Researcher: The target is a Bacteroidota protein containing a type I restriction enzyme R protein N-terminal domain, and our sequence may be one domain of it. The site spans its N-terminal loop, exposed strands and a nearby helix.

The target sequence is MQKLNFPAYTFRFKNSENKLAVFDEIRKKFVALTPEEWVRQHVVQFLMQHKNYPKSYINVEKSIKINGLTKRYDAVVFQPDGKIFLLVECKAPEVPISQQTFDQIARYNMILEAKYLMVTNGLNHYFCSMDFENEQYQFLRELPDFITQ

The starting design, a 79-residue minibinder, is MYIDINLNLSEEEWKKLGKELVKYLKKKFPSDIGQLILADDDDEPISPDDMPKEKLVSLIKLLVKFFEVGKEEVEELLQ

Backbone model:
Amino acid sequence: MQKLNFPAYTFRFKNSENKLAVFDEIRKKFVALTPEEWVRQHVVQFLMQHKNYPKSYINVEKSIKINGLTKRYDAVVFQPDGKIFLLVECKAPEVPISQQTFDQIARYNMILEAKYLMVTNGLNHYFCSMDFENEQYQFLRELPDFITQ
Amino acid sequence: MYIDINLNLSEEEWKKLGKELVKYLKKKFPSDIGQLILADDDDEPISPDDMPKEKLVSLIKLLVKFFEVGKEEVEELLQ
């Protein structure tokens, strides 16, 4: 496993039916550990601890219907009014992140209308704000604070 | 690189390896892992000293595989 580019966090591990499992604080259960899941669990800790996003608004592996198709996001952060604040896609560290990745997530987001996007492979983190009026997105240096902006 | 650890160790050597592996992973990933906690079948925190041997051995093998701990590194932890 490559060293990720995240702050240090606490993790719980166990053997679950001869598979390595890590505790997911959002889903409140141990889940099978893969390179992508390792990135996802770091994102969850980053959102809660580094960005102080409320745990109750964070959803993990959330499926959403778009035009009759089901799309699963690695994490979704809602706002109190039920709108989507942030959509997150996680990749395993060996998977490069390309411009096509953002074009695809932004296209689906024209329906979902999340304010912000995050894509990461655990080594490189990319953040975007959405401009729905002009059908564009802009890269940010960091994620914004939750709603207090 | 992965290592499938087929070591013929005593129970005490497996317990030592488990404790040293936890310390090693925290040092190897100092910006990713602040604390590493092992859990038993009841999802409660457990020390390698208190794990049944077969559960400890299986968990060590899974951790070594996922985090790609080398054979030389494992041998050093046993010293």

Modeller: All structures and binding effects here are predictions from modelled interfaces, not measurements. The binder's first strand pairs with the target around F11 and F13, while its second helix covers target L20 and W38. Each mutant is compared with the template, the best design so far.

Researcher: Binder D32, in a loop, touches target K3 and L4 and hydrogen-bonds to L4, Y9 and H42. Strand residue I37 rests on target T10 and R12. What do D32→E and I37→M do?

Modeller: The modelled interaction gets weaker. E32 loses the backbone bond to target Y9, and M37 keeps its strand pairing but leaves T10. Methionine lacks isoleucine's strand-favoring branch, which may matter, though either swap could be responsible.

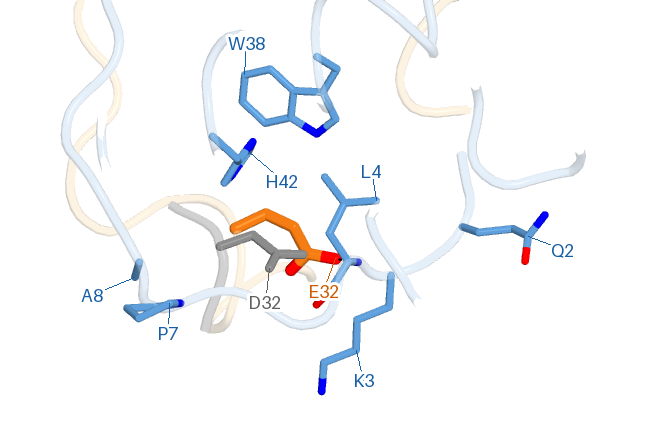
D32→E near target K3, L4 and H42, with the old side chain gray, the new one orange and target residues blue. Dashes in these pictures mark polar contacts in a single prediction; only those that persist from model to model count as bonds in the text.

Researcher: What about D32→Q with L62→Q? Binder L62, on the second helix, lies against target N15, N18, K19 and L20.

Modeller: This mutant underperforms in silico. Q62 hydrogen-bonds to target N15 and the N18 and L20 backbone, but Q32 loses its bond to H42, and binder Q35 its bond to Y9. The new polar contacts may not repay those losses.

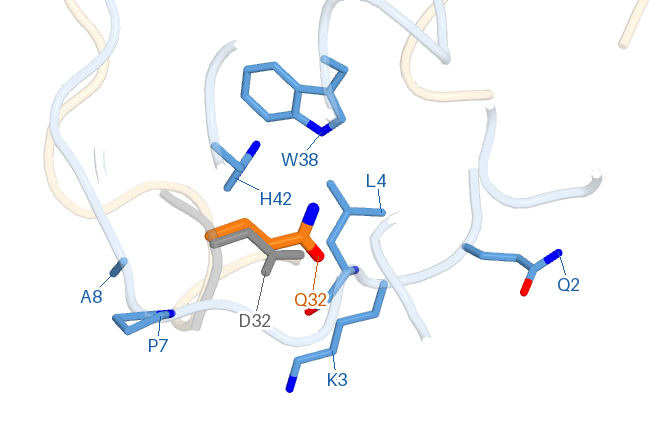
D32→Q near target K3, L4 and H42.

Researcher: Take P30→S, D32→T and I33→L, all in the binder loop. P30 grazes target K3 and A8, D32 bonds to L4, and I33 leans on W38.

Modeller: Together they are expected to hurt badly, and no reliable pose emerges. Losing a rigid proline while changing side-chain branching nearby might reshape the loop.

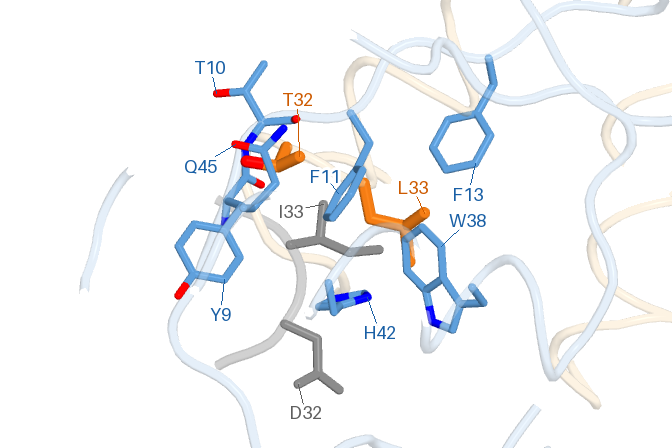
D32→T and I33→L laid onto the template's pose, near target Y9, W38 and H42.

Researcher: Binder G34 only makes a backbone bond to target Y9. Suppose G34→S joins D32→S and L62→Q, at the contacts with target L4 and L20.

Modeller: The modelled interaction is about unchanged. S34 adds packing on target A8 and Y9, S32 bonds to H42 but leaves K3 and L4, and Q62 bonds to the N18 and L20 backbone. Binder S31 and Q35 lose backbone bonds, so gains and losses may cancel.

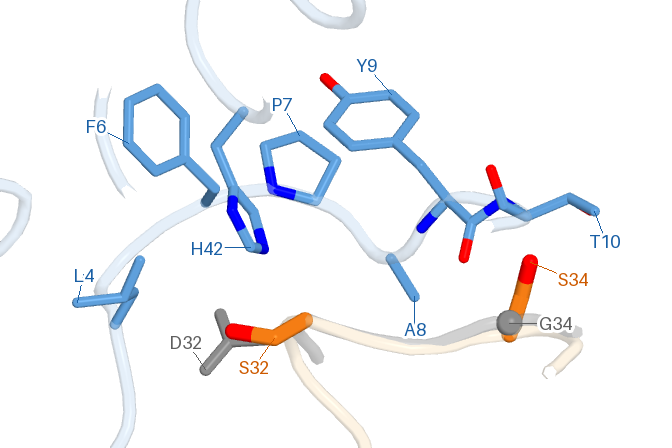
D32→S and G34→S near target A8, Y9, T10 and H42.

Researcher: And D32→F with L62→T, replacing the aspartate beside target K3 and the leucine on target L20?

Modeller: The mutant underperforms heavily in silico, with no trustworthy placement. A rigid ring may crowd the loop, and threonine suits helices less well than leucine, but their effects cannot be separated.

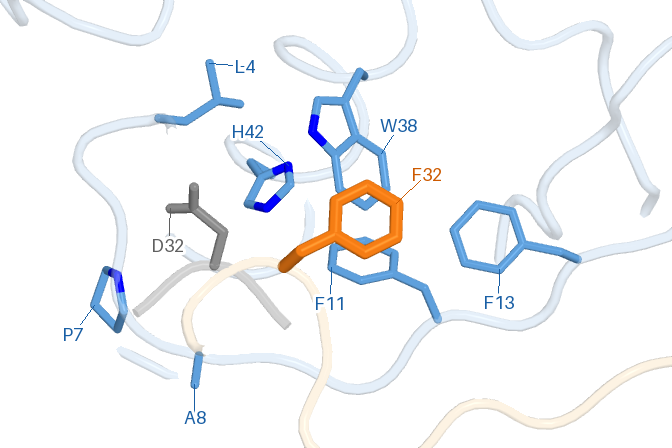
D32→F laid onto the template's pose, near target L4, W38 and H42.

Researcher: On the binder's second helix, K55 brushes target N15, and L62 covers the stretch from N15 to L20. How do K55→Q and L62→V fare?

Modeller: They perform on a par with the template in silico. V62 keeps leucine's partners, and Q55 makes no lasting contact. Binder F67 gains target L20, while D32 loses its Y9 bond. A smaller hydrophobic side chain seems sufficient at 62.

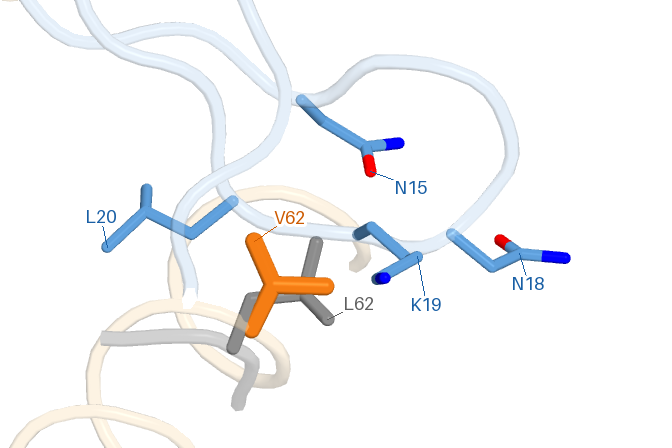
L62→V near target N15, N18, K19 and L20.

Researcher: Binder I37 pairs with target F11 and F13, and E68, just past the second helix, bonds to the backbone of target M1. What of I37→L and E68→Q?

Modeller: The modelled interaction gets much weaker, and the pose becomes uncertain. Leucine, like methionine, lacks a branch next to the backbone and may support the strand less well. Losing the charge near the target's amino terminus could also matter.

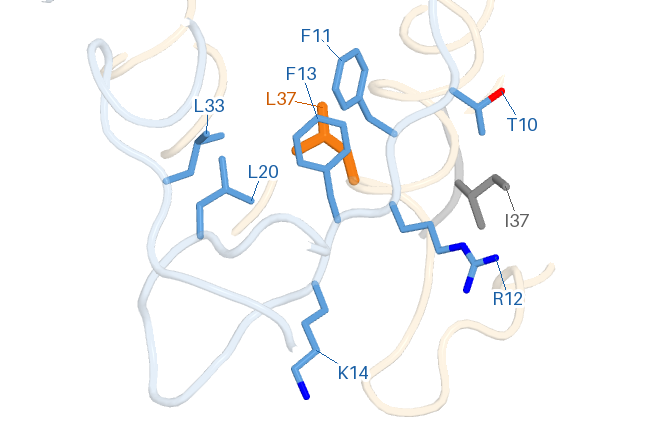
I37→L laid onto the template's pose, near target T10, F11, R12 and F13.

Researcher: Consider A39→I, S58→M and F66→H. Binder A39 pairs with target F13 and touches F30, and S58 skims N15 and N18. F66, on the helix, nestles among target M1, L20, L33, T34, P35 and W38.

Modeller: That combination is expected to hurt a great deal. I39 adds packing and M58 stays peripheral, but H66 loses target T34, P35 and W38, and binder F67 also leaves W38. A polar ring in this hydrophobic patch is the likeliest cause, though it is not isolated.

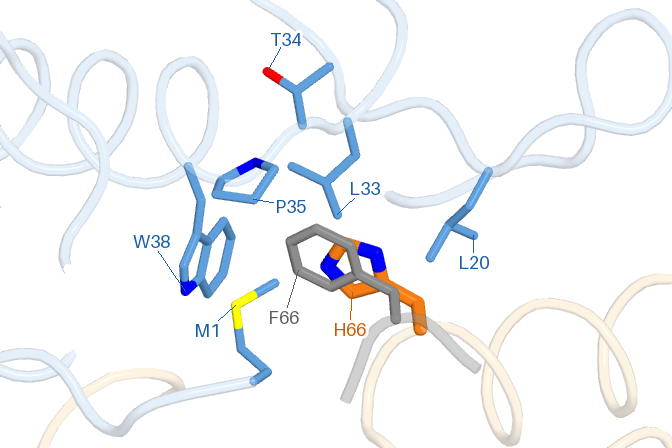
F66→H near target M1, L20, L33, P35 and W38.

Researcher: What about the loop swaps F29→E, I33→W and D40→Y? The old residues touch target K3, W38 and, faintly, K14, respectively.

Modeller: The mutant falls far short of the template in silico, without a dependable pose. Tryptophan may be too bulky beside target W38, but the other swaps could contribute.

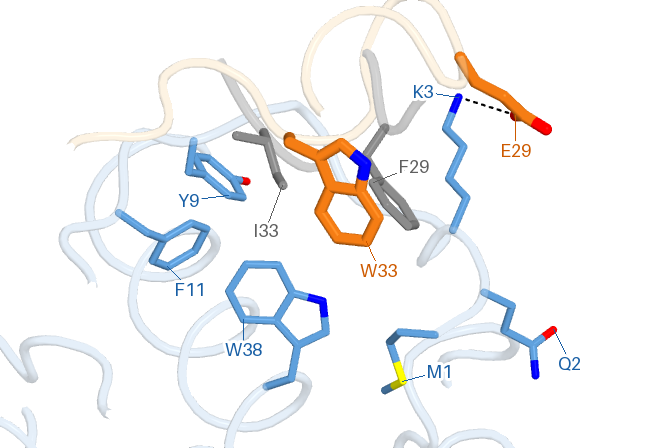
I33→W and F29→E near target K3, F11 and W38.

Researcher: Binder S31 hydrogen-bonds to target K3 and A8, strand residue L38 hardly reaches F13, and E68 holds M1. How about S31→N, L38→V and E68→Q?

Modeller: The modelled interaction gets far weaker, with no convincing pose. E68→Q now appears in two such mutants, which casts suspicion on it without proving it responsible.

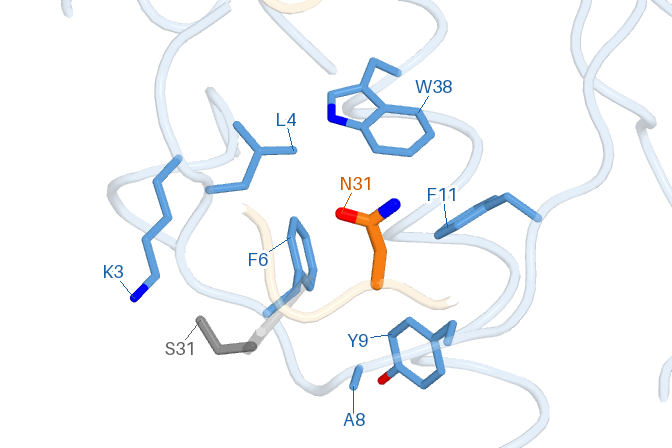
S31→N laid onto the template's pose, near target K3, L4 and A8.

Researcher: In the binder strand, Q35 pairs with target Y9 and F11 and lies on T10, while L38 is at the fringe of F13. What do Q35→M and L38→E do?

Modeller: They are expected to hurt severely. The binder shifts, and although E38 forms a salt bridge with target R12, M35 loses its pairing and binder S31 and D32 lose contacts. A new charge pair apparently cannot replace the strand alignment.

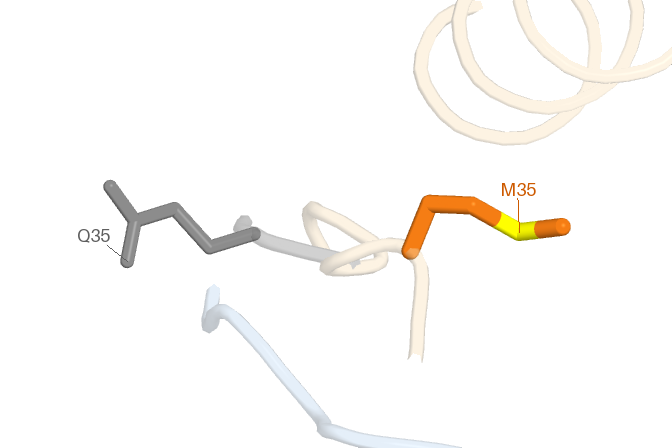
Q35→M with the old binder laid onto the new pose, and no target residue close enough to draw.

Researcher: Take D32→Q with G34→K. The aspartate contacts target K3, L4, Y9 and H42, and the glycine only the Y9 backbone.

Modeller: This mutant outperforms in silico and becomes the template. Q32 packs against target H42 as well as K3 and L4, and K34 adds packing on A8 and Y9, though binder Q35 loses its Y9 bond. Lysine's long stem may cover surface that glycine leaves bare. Since Q32 and a side chain at 34 each appear earlier without a gain, the benefit may depend on this combination.

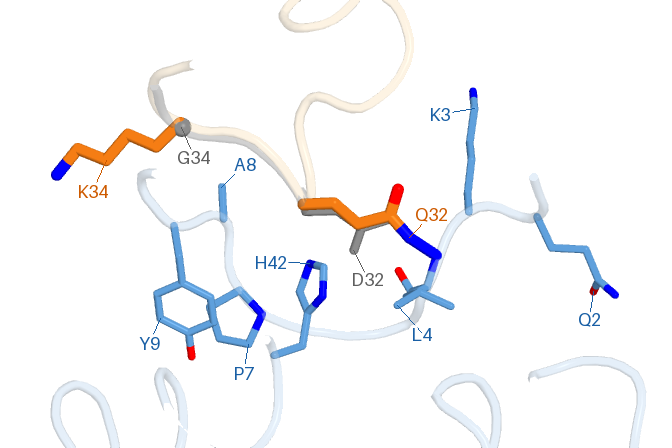
D32→Q and G34→K near target K3, L4, A8, Y9 and H42.

Researcher: With Q32 and K34 carried forward, what about Q35→N and L62→R? Binder Q35 now touches target T10 and F11, and L62 still covers N15 and N18 through L20.

Modeller: The modelled interaction gets weaker. N35 keeps the same partners, and R62 hydrogen-bonds to target N15 and the N18 backbone while retaining L20. These contacts do not explain the decline.

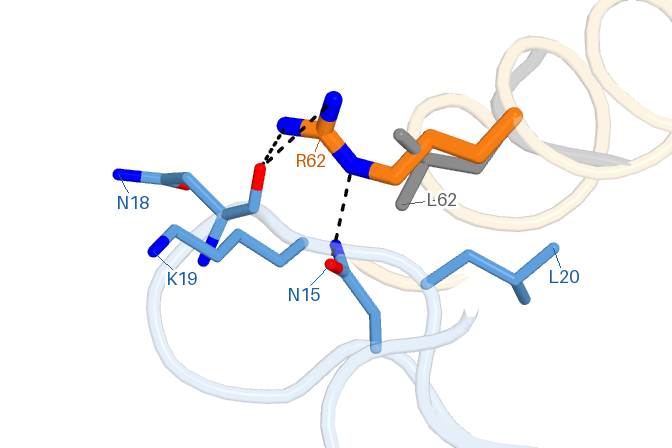
L62→R near target N15, N18, K19 and L20.

Researcher: Suppose L62→R, at that same patch, comes with F29→Y, where the binder's ring rests on target K3.

Modeller: That pair is also expected to hurt. Y29 stays on target K3 and R62 again bonds to N15 and N18, but binder S31 loses its backbone bond to A8. With small gains elsewhere, the cause is unclear.

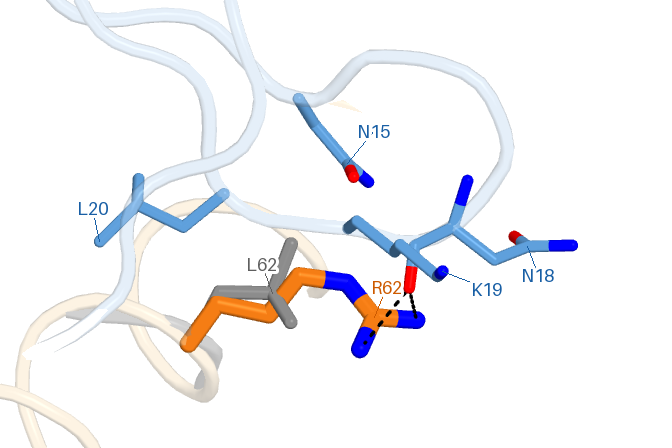
L62→R alongside target N15, N18, K19 and L20.

Researcher: What do Q35→M and L38→E do on this template, where Q35 pairs with target F11 and L38 is barely in reach of F13?

Modeller: They underperform by a wide margin in silico, this time with no settled pose. The pair seems to disrupt the strand on either template, perhaps because a charge at 38 disturbs the binder's own packing.

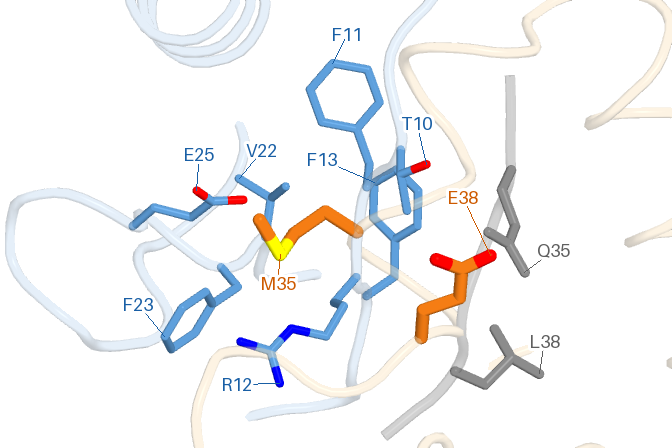
Q35→M and L38→E laid onto the template's pose, near target T10, F11, R12 and F13.

Researcher: Binder S31 bonds to target A8, Q32 sits against K3, L4 and H42, and F66 fills the patch by W38. What about S31→H, Q32→K and F66→P?

Modeller: The modelled interaction gets drastically weaker, and no credible pose remains. Proline removes the aromatic ring and probably distorts the helix, while K32 might repel target K3.

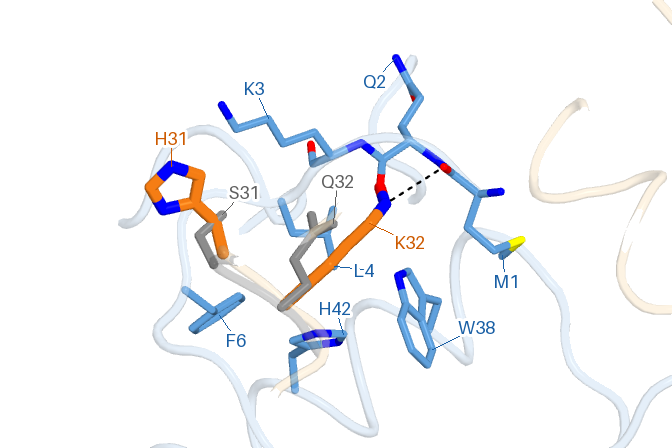
Q32→K and S31→H near target K3, L4 and H42.

Researcher: Consider S31→N, L36→V and L62→R. Binder S31 bonds to the target A8 backbone, strand residue L36 lies on F13, and L62 touches N15, N18, K19 and L20.

Modeller: Together they are expected to help, giving a new template. N31 only skims the target loop, V36 keeps F13, and R62 bonds to the N18 backbone and packs on L20. Binder L63 now reaches target F13, and Q32 trades its L4 bond for bonds to Q2, W38 and H42. Strand-favoring valine may let the interface settle more closely. N31 and R62 both occur in weaker mutants, so V36 is a plausible contributor, but none is tested alone.

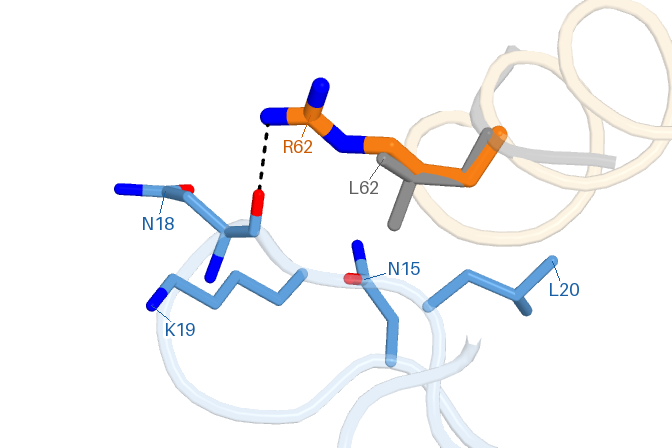
L62→R beside target N15, N18, K19 and L20.

Researcher: With N31, V36 and R62 retained, binder F29 just brushes target M1, and A39 pairs with F13 and touches F30. What of F29→Y and A39→V?

Modeller: The mutant ties with the template in silico. Y29 bonds to the target M1 backbone and packs on K3, and V39 adds R12 and K14. These contacts may be too exposed to contribute much.

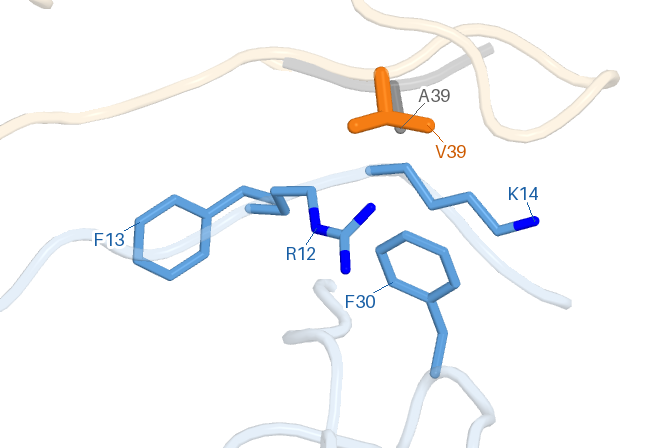
A39→V near target R12, F13, K14 and F30.

Researcher: And Q32→M with A39→M? Binder Q32 hydrogen-bonds to target Q2, Y9, W38 and H42, and A39 meets F13 and F30.

Modeller: They are expected to make little difference, so the template stays. M32 keeps its backbone bonds and packs on target W38 and H42, while M39 adds R12. Packing may compensate for glutamine's lost side-chain bonds.

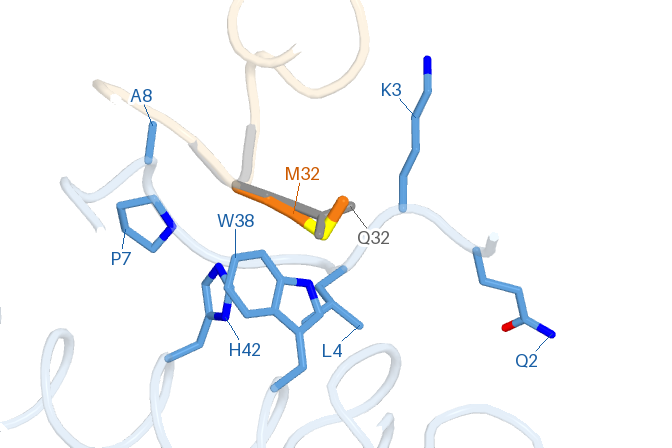
Q32→M near target K3, L4, W38 and H42.

Researcher: Which design is best overall?

Modeller: The one carrying S31→N, D32→Q, G34→K, L36→V and L62→R. Its modelled interaction is far stronger than the starting design's, and its pose is predicted with confidence.

Its sequence is MYIDINLNLSEEEWKKLGKELVKYLKKKFPNQIKQVILADDDDEPISPDDMPKEKLVSLIKRLVKFFEVGKEEVEELLQ

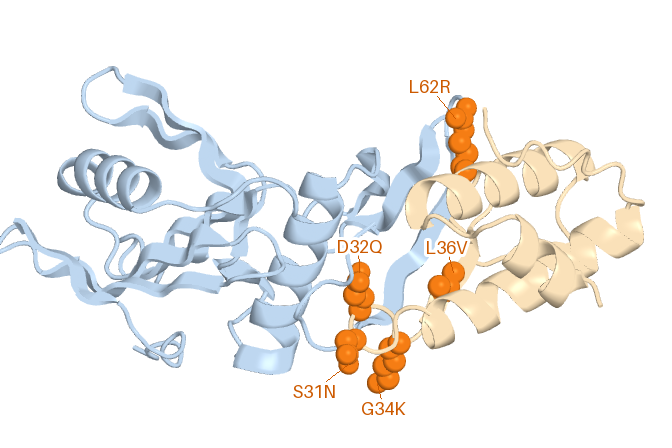
The whole final complex, with the target pale blue, the binder pale orange and side chains that differ from the start as orange spheres.

Researcher: What does this target want from a binder?

Modeller: The predictions favor backbone pairing from binder positions 32, 34, 35, 37 and 39 to target Y9, F11 and F13, with branched, hydrophobic V36 and I37 supporting the strand. They favor a flexible, neutral glutamine or methionine at 32, together with lysine at 34 covering target A8 and Y9. Binder I33, L63, F66 and F67 supply hydrophobic cover for target F13, L20 and W38. At the rim, binder D43 pairs with target K14, and E68 holds M1. Position 39 tolerates larger side chains, while the value of arginine at 62 depends on the accompanying swaps.

The predictions disfavor mutants with bulky rings at 32 or 33, histidine or proline at 66, leucine or methionine at 37, glutamine at 68, or M35 with E38. Each comes with other changes, so these are warnings about combinations. Extra contacts alone do not reliably strengthen the modelled interaction, and preserving the strand pairing and hydrophobic cover appears to matter more.